Researcher: The target is a stress-response A/B barrel domain-containing protein from Hemiselmis: MPVKHIVLFKFKADAGDDKISAVKDGLLALKPSLPGILDMSFGATFMHDRAQGYTHALVVDLKDKDALTEYAGNADHVAVITNHIKPNLDAPPLAMDYEF

The starting binder is this nanobody: QVQLQESGGGLVQAGGSLRLSCKASGIIFSLYTMTWYRQAPGKERELVALISFRGSTKTVDSVKGRFTISRDNVQNTVYLEMNNLKPEDTAVYYCNADKLGLWTDYWGQGTQVTVSS

Computed backbone of the complex, before any changes:
Amino acid sequence: MPVKHIVLFKFKADAGDDKISAVKDGLLALKPSLPGILDMSFGATFMHDRAQGYTHALVVDLKDKDALTEYAGNADHVAVITNHIKPNLDAPPLAMDYEF
Amino acid sequence: QVQLQESGGGLVQAGGSLRLSCKASGIIFSLYTMTWYRQAPGKERELVALISFRGSTKTVDSVKGRFTISRDNVQNTVYLEMNNLKPEDTAVYYCNADKLGLWTDYWGQGTQVTVSS
Repeated sequence: MPVKHIVLFKFKADAGDDKISAVKDGLLALKPSLPGILDMSFGATFMHDRAQGYTHALVVDLKDKDALTEYAGNADHVAVITNHIKPNLDAPPLAMDYEF
Repeated sequence: QVQLQESGGGLVQAGGSLRLSCKASGIIFSLYTMTWYRQAPGKERELVALISFRGSTKTVDSVKGRFTISRDNVQNTVYLEMNNLKPEDTAVYYCNADKLGLWTDYWGQGTQVTVSS
């Protein structure tokens, strides 16, 4: 069963556009190298009132739960987290996963 | 108590080789992504190589082809084999352990690598 992997990020107010662009580019570059990724999108919220301080979302459609595990353990993915995401976060990200 | 202990640093001539080790205790090692960082004087700490809990590896371009990261889940140890060392590789090398989904990670104390010309 395909999996929807959803992650909400609270980026620091002073995280520059170049830092956020590096996050987006690094994440989207994973799709060609990981065949279990069916689709992938990343963007800033334009509706802030109900966002509870989250600034950006990542949505990844994955082939199945095994593909989610391969995605989670992929070294390029982990490098994006380590180099670009974690240094610019204000709080832990919120993540949800469901089958569809 | 989590502990990460680096070893294998030292002084070496340019073109030489070193093998760094990092032994972990107090964690279920096989569940952690292990990363080597380095910090040269006056510079920010930078990622050098990582090996995920599933064994997938990534090495930064500046050391690609010269450095190899590996892990031994029986010995709870991550290694960095450094070949064809250059003076610009001179830094303190740090071991990092991170479990995907944790907010905090663990750091070793670092080991000095000095490459003379």

Where do they meet?

Modeller: Mostly along a helical stretch of the target from Thr69 to Lys86, numbering each chain sequentially rather than by an antibody scheme. The binder's CDR2 covers the small residues around target Gly73 and Ala75, while CDR3 reaches a target loop bearing Leu89, Pro92 and Pro93. All structures and binding effects here are predictions, not experimental findings.

Researcher: Binder Ser56, in CDR2, touches target Asn74 and Ala75 and hydrogen-bonds to the Ala75 backbone. Imagine tyrosine in place of Ser56. How would affinity compare?

Modeller: Predicted affinity is far lower than for the starting sequence, which remains our working design. No reliable pose emerges, but the ring probably cannot fit where serine's short hydroxyl reaches the backbone.

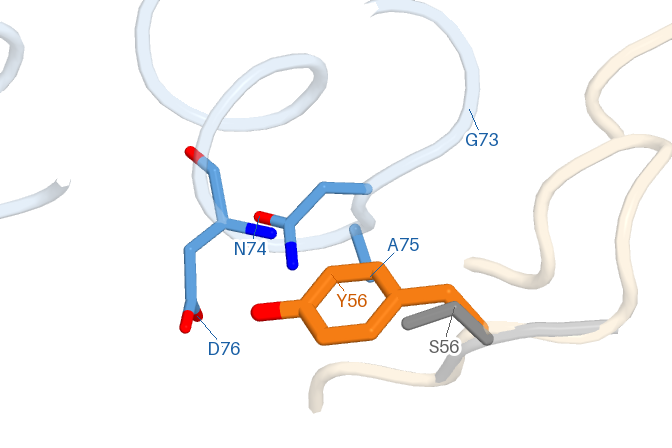
Tyrosine (orange) in place of Ser56 (gray), overlaid on the earlier pose beside target Asn74 and Ala75 (blue). The close-ups each come from a single predicted structure, whose polar contacts are dashed; the text goes by what most predictions agree on, which may be fewer bonds.

Researcher: In CDR2, Leu50 rests against target Ala75, Val78 and Ala79, and Arg54 against Thr69 and Gly73. Would histidine in place of Leu50, with serine in place of Arg54, make binding worse or better?

Modeller: Far worse, by prediction, with no trustworthy placement. Histidine brings polarity to a nonpolar patch and serine shortens the reach toward Thr69, so either could be responsible.

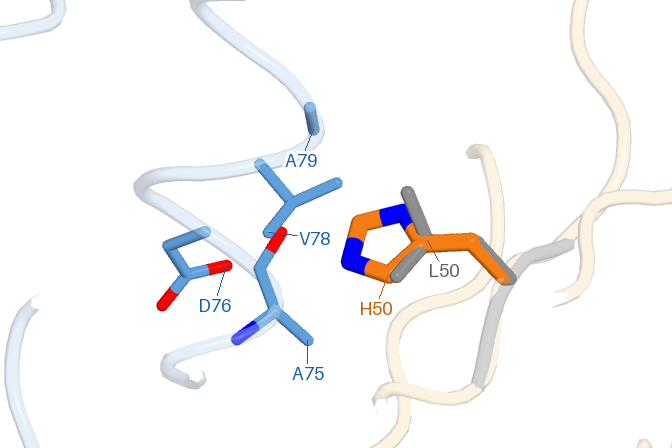
Histidine in place of Leu50, overlaid on the earlier pose near target Ala75, Val78 and Ala79.

Researcher: Trp103, in CDR3, lies against target Leu89, Pro92 and Pro93. Should phenylalanine in place of both Trp103 and Leu50 be avoided?

Modeller: Yes, predicted binding drops sharply, and the pose is uncertain. The ring may crowd position 50 while covering less of the target loop from position 103, but this design cannot separate those effects.

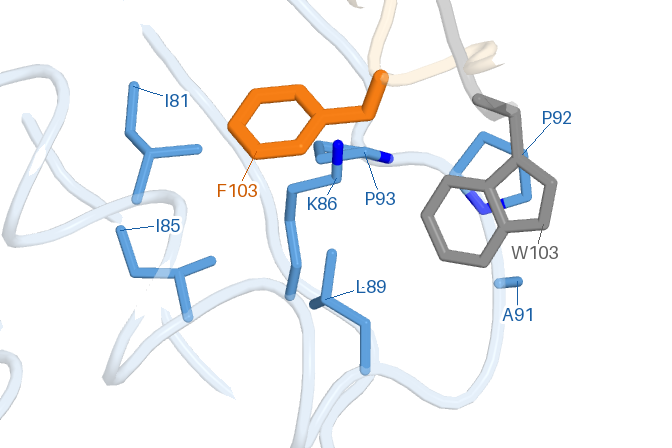
Phenylalanine in place of Trp103, with target Leu89, Pro92 and Pro93.

Researcher: Return to the serine bonded to target Ala75. With arginine in place of Ser56, does the binder attach better?

Modeller: No, it is expected to attach far less well, and its contacts cannot be assigned. Tyrosine and arginine differ chemically but are both large, which suggests that this position needs a small residue, perhaps serine specifically.

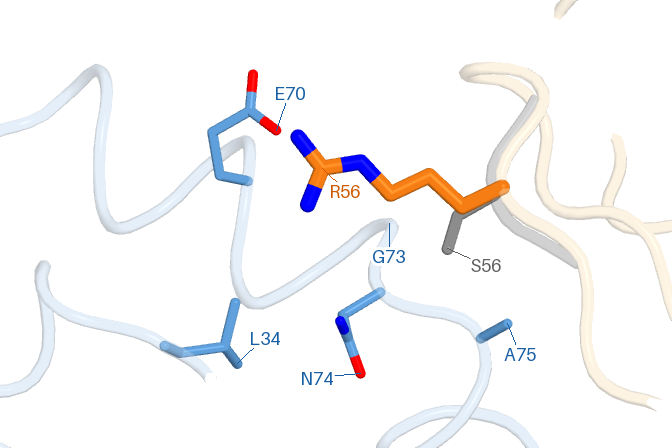
Arginine in place of Ser56, overlaid on the earlier pose near target Glu70, Asn74 and Ala75.

Researcher: Ser52, also in CDR2, touches target Gly73 and hydrogen-bonds to its backbone. Is binding better with threonine in place of Ser52 plus arginine in place of Ser56, or not?

Modeller: It is predicted to be far worse, again without a dependable pose. The arginine alone causes a large loss, so this says little about the threonine.

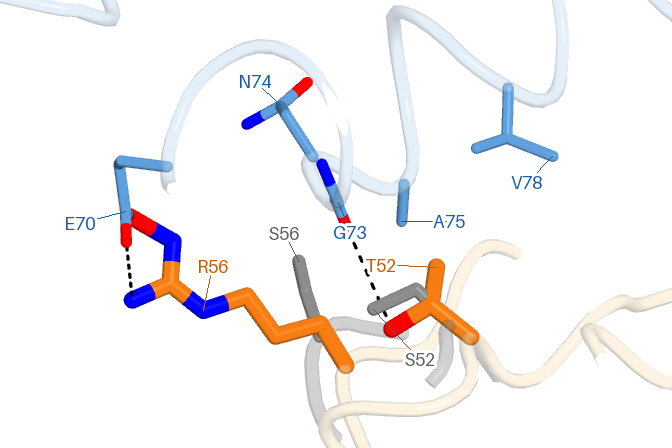
Threonine in place of Ser52 and arginine in place of Ser56, with target Gly73, Ala75 and Val78.

Researcher: Does leucine in place of Trp103, the binder residue against the proline-bearing loop, give the target a stronger partner?

Modeller: No, a weaker one in the predictions, with no settled placement. Leucine is still hydrophobic, so the likely loss is the broad, flat ring, a shape that suits proline surfaces.

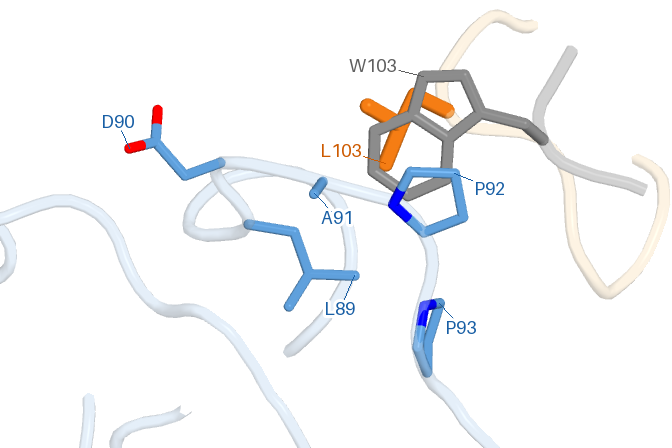
Leucine in place of Trp103, with target Leu89, Pro92 and Pro93.

Researcher: Leu100, in CDR3, contacts target Ala72. Suppose the only substitution is glycine in place of Leu100. How does affinity compare?

Modeller: Computed affinity is lower than the working design's, and the pose is unresolved. Glycine removes the side chain and frees the backbone, which may leave CDR3 too mobile.

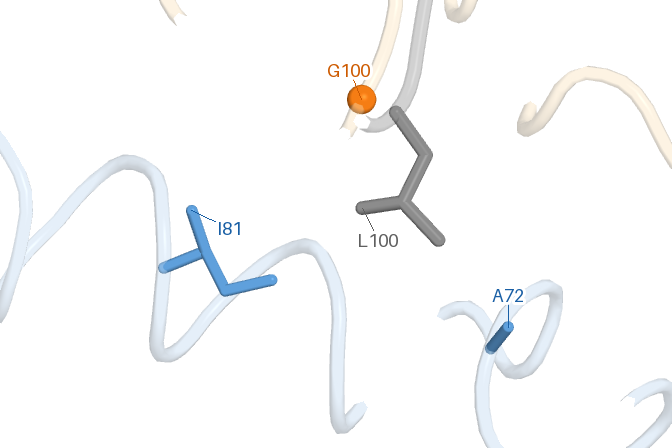
Glycine in place of Leu100, with target Ala72 and Ile81.

Researcher: Phe53, in CDR2, covers target Ala72 and Gly73. Hypothetically, would aspartate in place of Phe53, with arginine in place of Leu50, worsen or improve binding?

Modeller: Modelled binding worsens greatly, and no clear pose results. Both substitutions put charge against largely nonpolar surface, where shedding water is probably costly. Neither can be blamed individually.

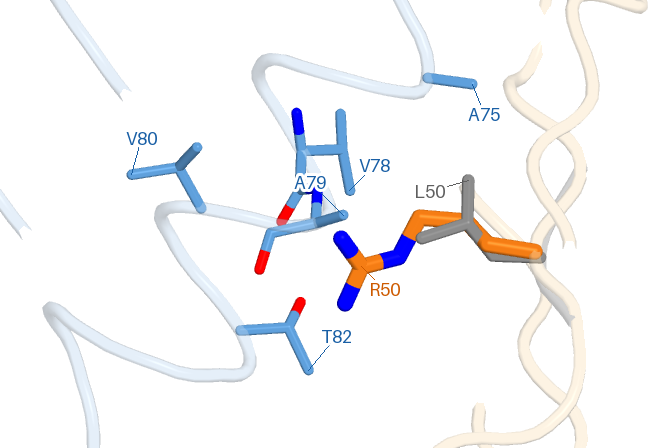
Arginine in place of Leu50, overlaid on the earlier pose near target Ala75, Val78 and Ala79.

Researcher: At those same two nonpolar contacts, should tryptophan in place of Leu50 with serine in place of Phe53 be avoided?

Modeller: Yes, expected binding falls steeply, leaving the contacts uncertain. Tryptophan may be too bulky over target Val78 and Ala79, serine may leave Ala72 and Gly73 uncovered, or both.

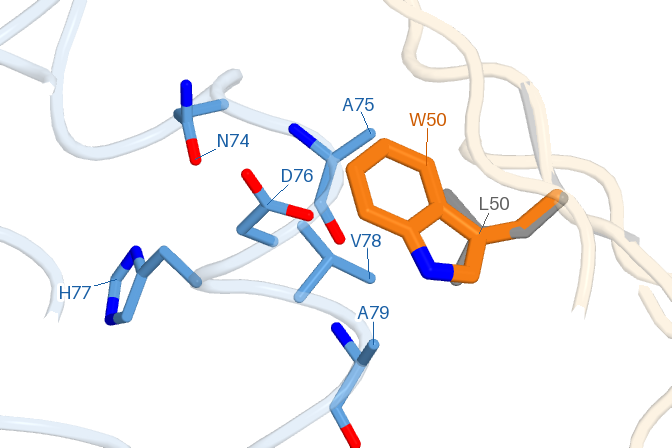
Tryptophan in place of Leu50, overlaid on the earlier pose near target Ala75, Val78 and Ala79.

Researcher: Thr33, in CDR1, touches target Val78. Does the binder attach better with isoleucine in place of Thr33?

Modeller: No, it is predicted to attach less well. With no reliable pose, the cause is unclear: the added bulk or the missing hydroxyl could matter.

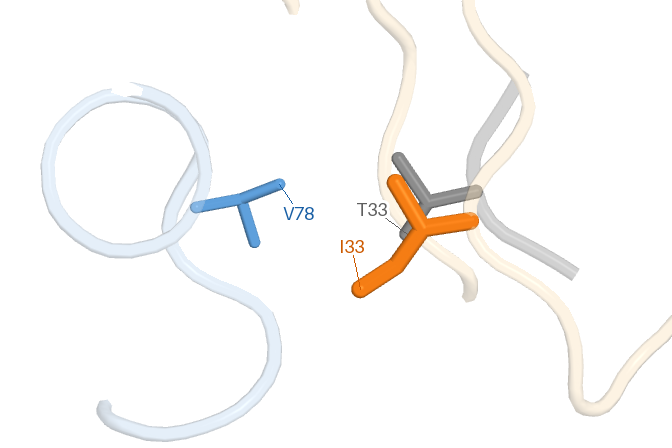
Isoleucine in place of Thr33, with target Val78.

Researcher: Take threonine in place of Ser52 alone, at the hydrogen bond to target Gly73. Is binding better, or not?

Modeller: Far better, the predictions say, and this becomes the working design. Thr52 keeps the bond and the contact with Gly73 while also reaching target Ala75 and Val78. Its extra methyl group probably fills a small nonpolar gap. That benefit is hidden when arginine occupies position 56.

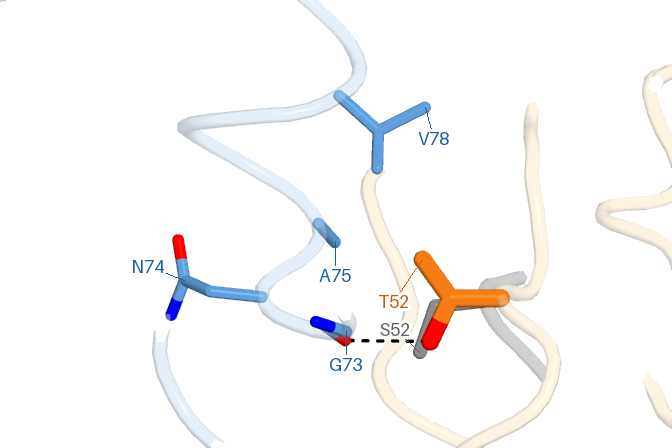
Threonine in place of Ser52, with target Gly73, Ala75 and Val78.

Researcher: Binder Leu50 still meets target Ala75, Val78 and Ala79. Does isoleucine in place of Leu50 make a stronger partner than this working design?

Modeller: Yes, a stronger one as modelled, so Ile50 is carried forward with Thr52. It touches Val78 and Ala79 but no longer Ala75, so the contacts alone don't explain the gain. Branching nearer the backbone may simply fit better here.

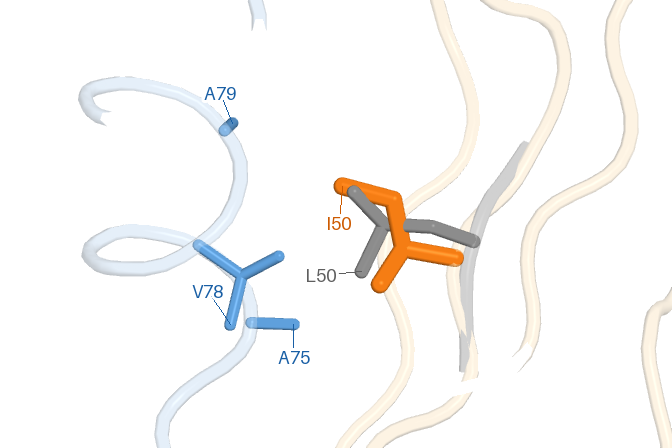
Isoleucine in place of Leu50, with target Ala75, Val78 and Ala79.

Researcher: Binder Leu100 now contacts target Ala72 and Ile81. Imagine glutamate in place of Leu100. How would affinity compare?

Modeller: Predicted affinity is roughly unchanged, and leucine stays. Glu100 only grazes Ala72, and binder Trp103 loses a contact with target Ala91. Leucine's packing seems dispensable here, so glycine's penalty may reflect flexibility, though that comparison involves an earlier working design.

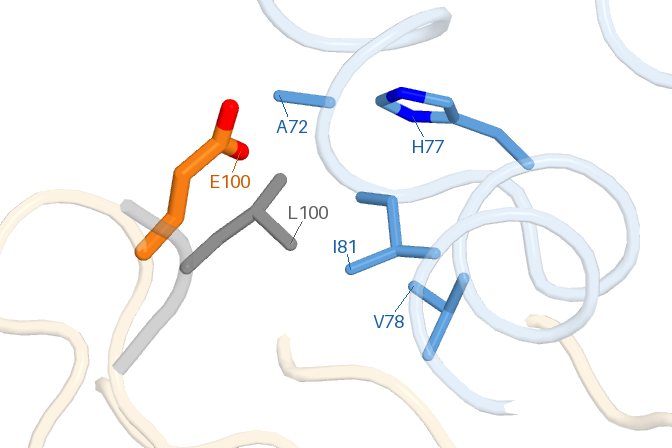
Glutamate in place of Leu100, with target Ala72 and Ile81.

Researcher: Asp105, in CDR3, forms a salt bridge with target Lys86. Would glutamate in place of Asp105 make binding worse or better?

Modeller: Neither, by prediction, so aspartate stays. The salt bridge survives, while binder Trp103 gains contact with target Lys86 and loses Ala91 and Pro92. The flexible lysine can apparently accommodate either length of acid.

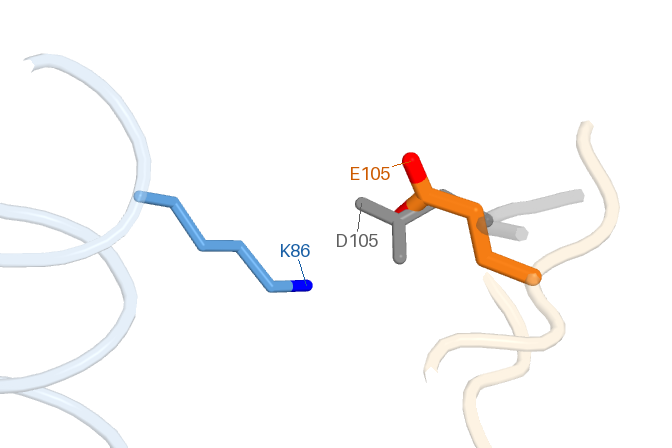
Glutamate in place of Asp105, with target Lys86.

Researcher: Binder Arg54 lies along target Thr69 and Gly73. Should alanine in place of Arg54 be avoided?

Modeller: Yes, computed binding drops. Ala54 reaches only Gly73. Elsewhere, binder Thr33 loses target Val78, and binder Leu100 loses target Ala72. A long side chain at 54 may help seat the wider interface.

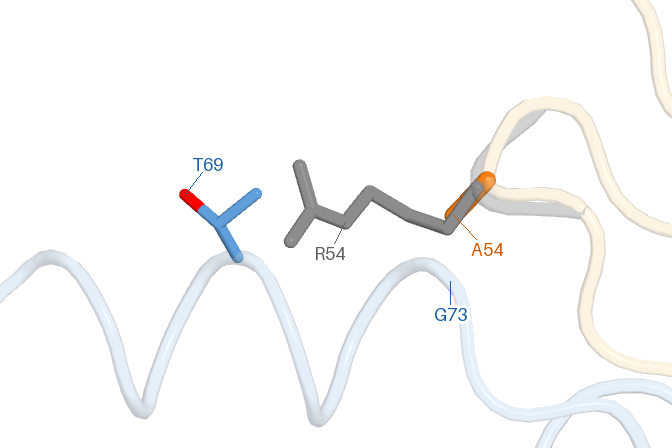
Alanine in place of Arg54, with target Thr69 and Gly73.

Researcher: With glutamine in place of Phe53, the ring over target Ala72 and Gly73, does the binder attach better?

Modeller: No, predicted attachment is far weaker, so phenylalanine stays. Gln53 merely brushes those two residues. Alanine and glycine leave a shallow surface that a flat ring probably covers better than a flexible polar chain.

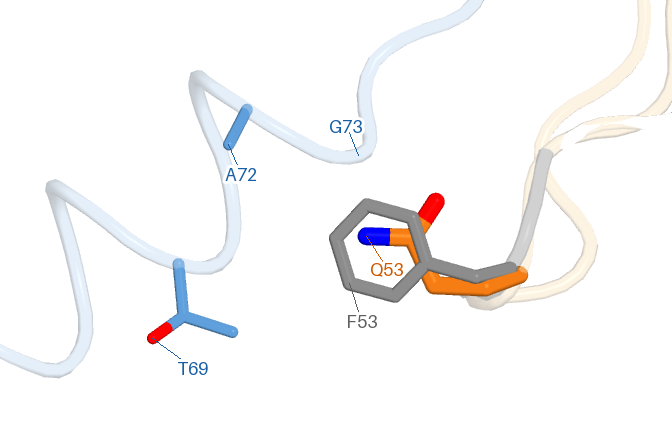
Glutamine in place of Phe53, with target Thr69, Ala72 and Gly73.

Researcher: Binder Arg54 still touches target Thr69 and Gly73, while Gly101 in CDR3 makes no consistent contact. Is binding better with lysine in place of Arg54 and arginine in place of Gly101, or not?

Modeller: Better, as predicted, and both substitutions are kept. Lys54 retains those contacts and adds a salt bridge to target Glu70, whereas Arg101 finds no lasting partner on the target. Binder Trp103 gains target Ile81 and Lys86 but loses Ala91, and binder Leu100 loses Ala72. The salt bridge is a plausible cause, but Arg101 could be reshaping CDR3, so the credit belongs to the pair.

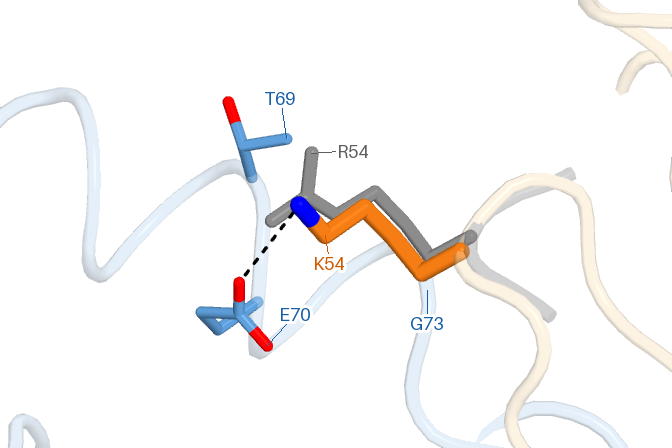
Lysine in place of Arg54, with target Thr69, Glu70 and Gly73.

Researcher: Which design is best overall?

Modeller: The one carrying Ile50, Thr52, Lys54 and Arg101. Its interface is confidently modelled, and it is predicted to bind far better than the start. Its sequence is: QVQLQESGGGLVQAGGSLRLSCKASGIIFSLYTMTWYRQAPGKERELVAIITFKGSTKTVDSVKGRFTISRDNVQNTVYLEMNNLKPEDTAVYYCNADKLRLWTDYWGQGTQVTVSS

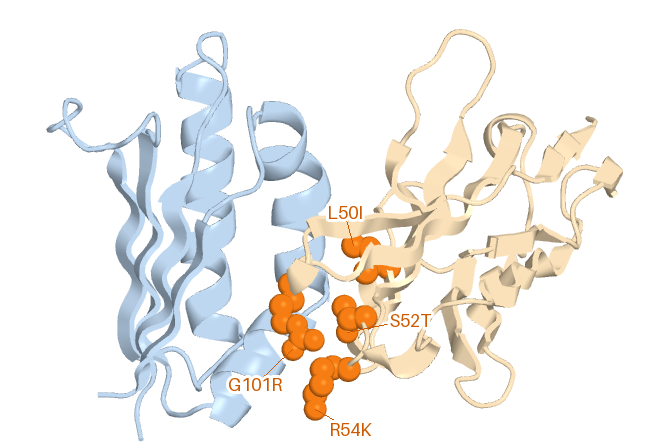
The final complex, with the target pale blue, the binder pale orange and the side chains that differ from the start as orange spheres.

Researcher: What does this target want from a binder?

Modeller: The predictions favor a closely fitted CDR2. That means isoleucine at 50 against target Val78 and Ala79, threonine at 52 bonded to the Gly73 backbone, an aromatic ring at 53 over Ala72 and Gly73, and a small serine at 56 bonded to the Ala75 backbone. Position 54 suits a long, positive side chain reaching target Thr69 and Glu70.

Beyond CDR2, they favor threonine at 33 beside target Val78 and tryptophan at 103 across the proline-bearing loop. Position 105 accepts either acid opposite target Lys86, and 100 tolerates glutamate. Binder Tyr37 also touches target Thr82, and binder Lys58 and Asp98 pair with target Asp76 and Lys86, though no substitution tests their importance.

The predictions argue against large residues at 56, glutamine at 53, alanine at 54, isoleucine at 33, glycine at 100 and leucine at 103. Aromatic or positively charged residues at 50 also look unfavorable, although that evidence comes only from paired substitutions.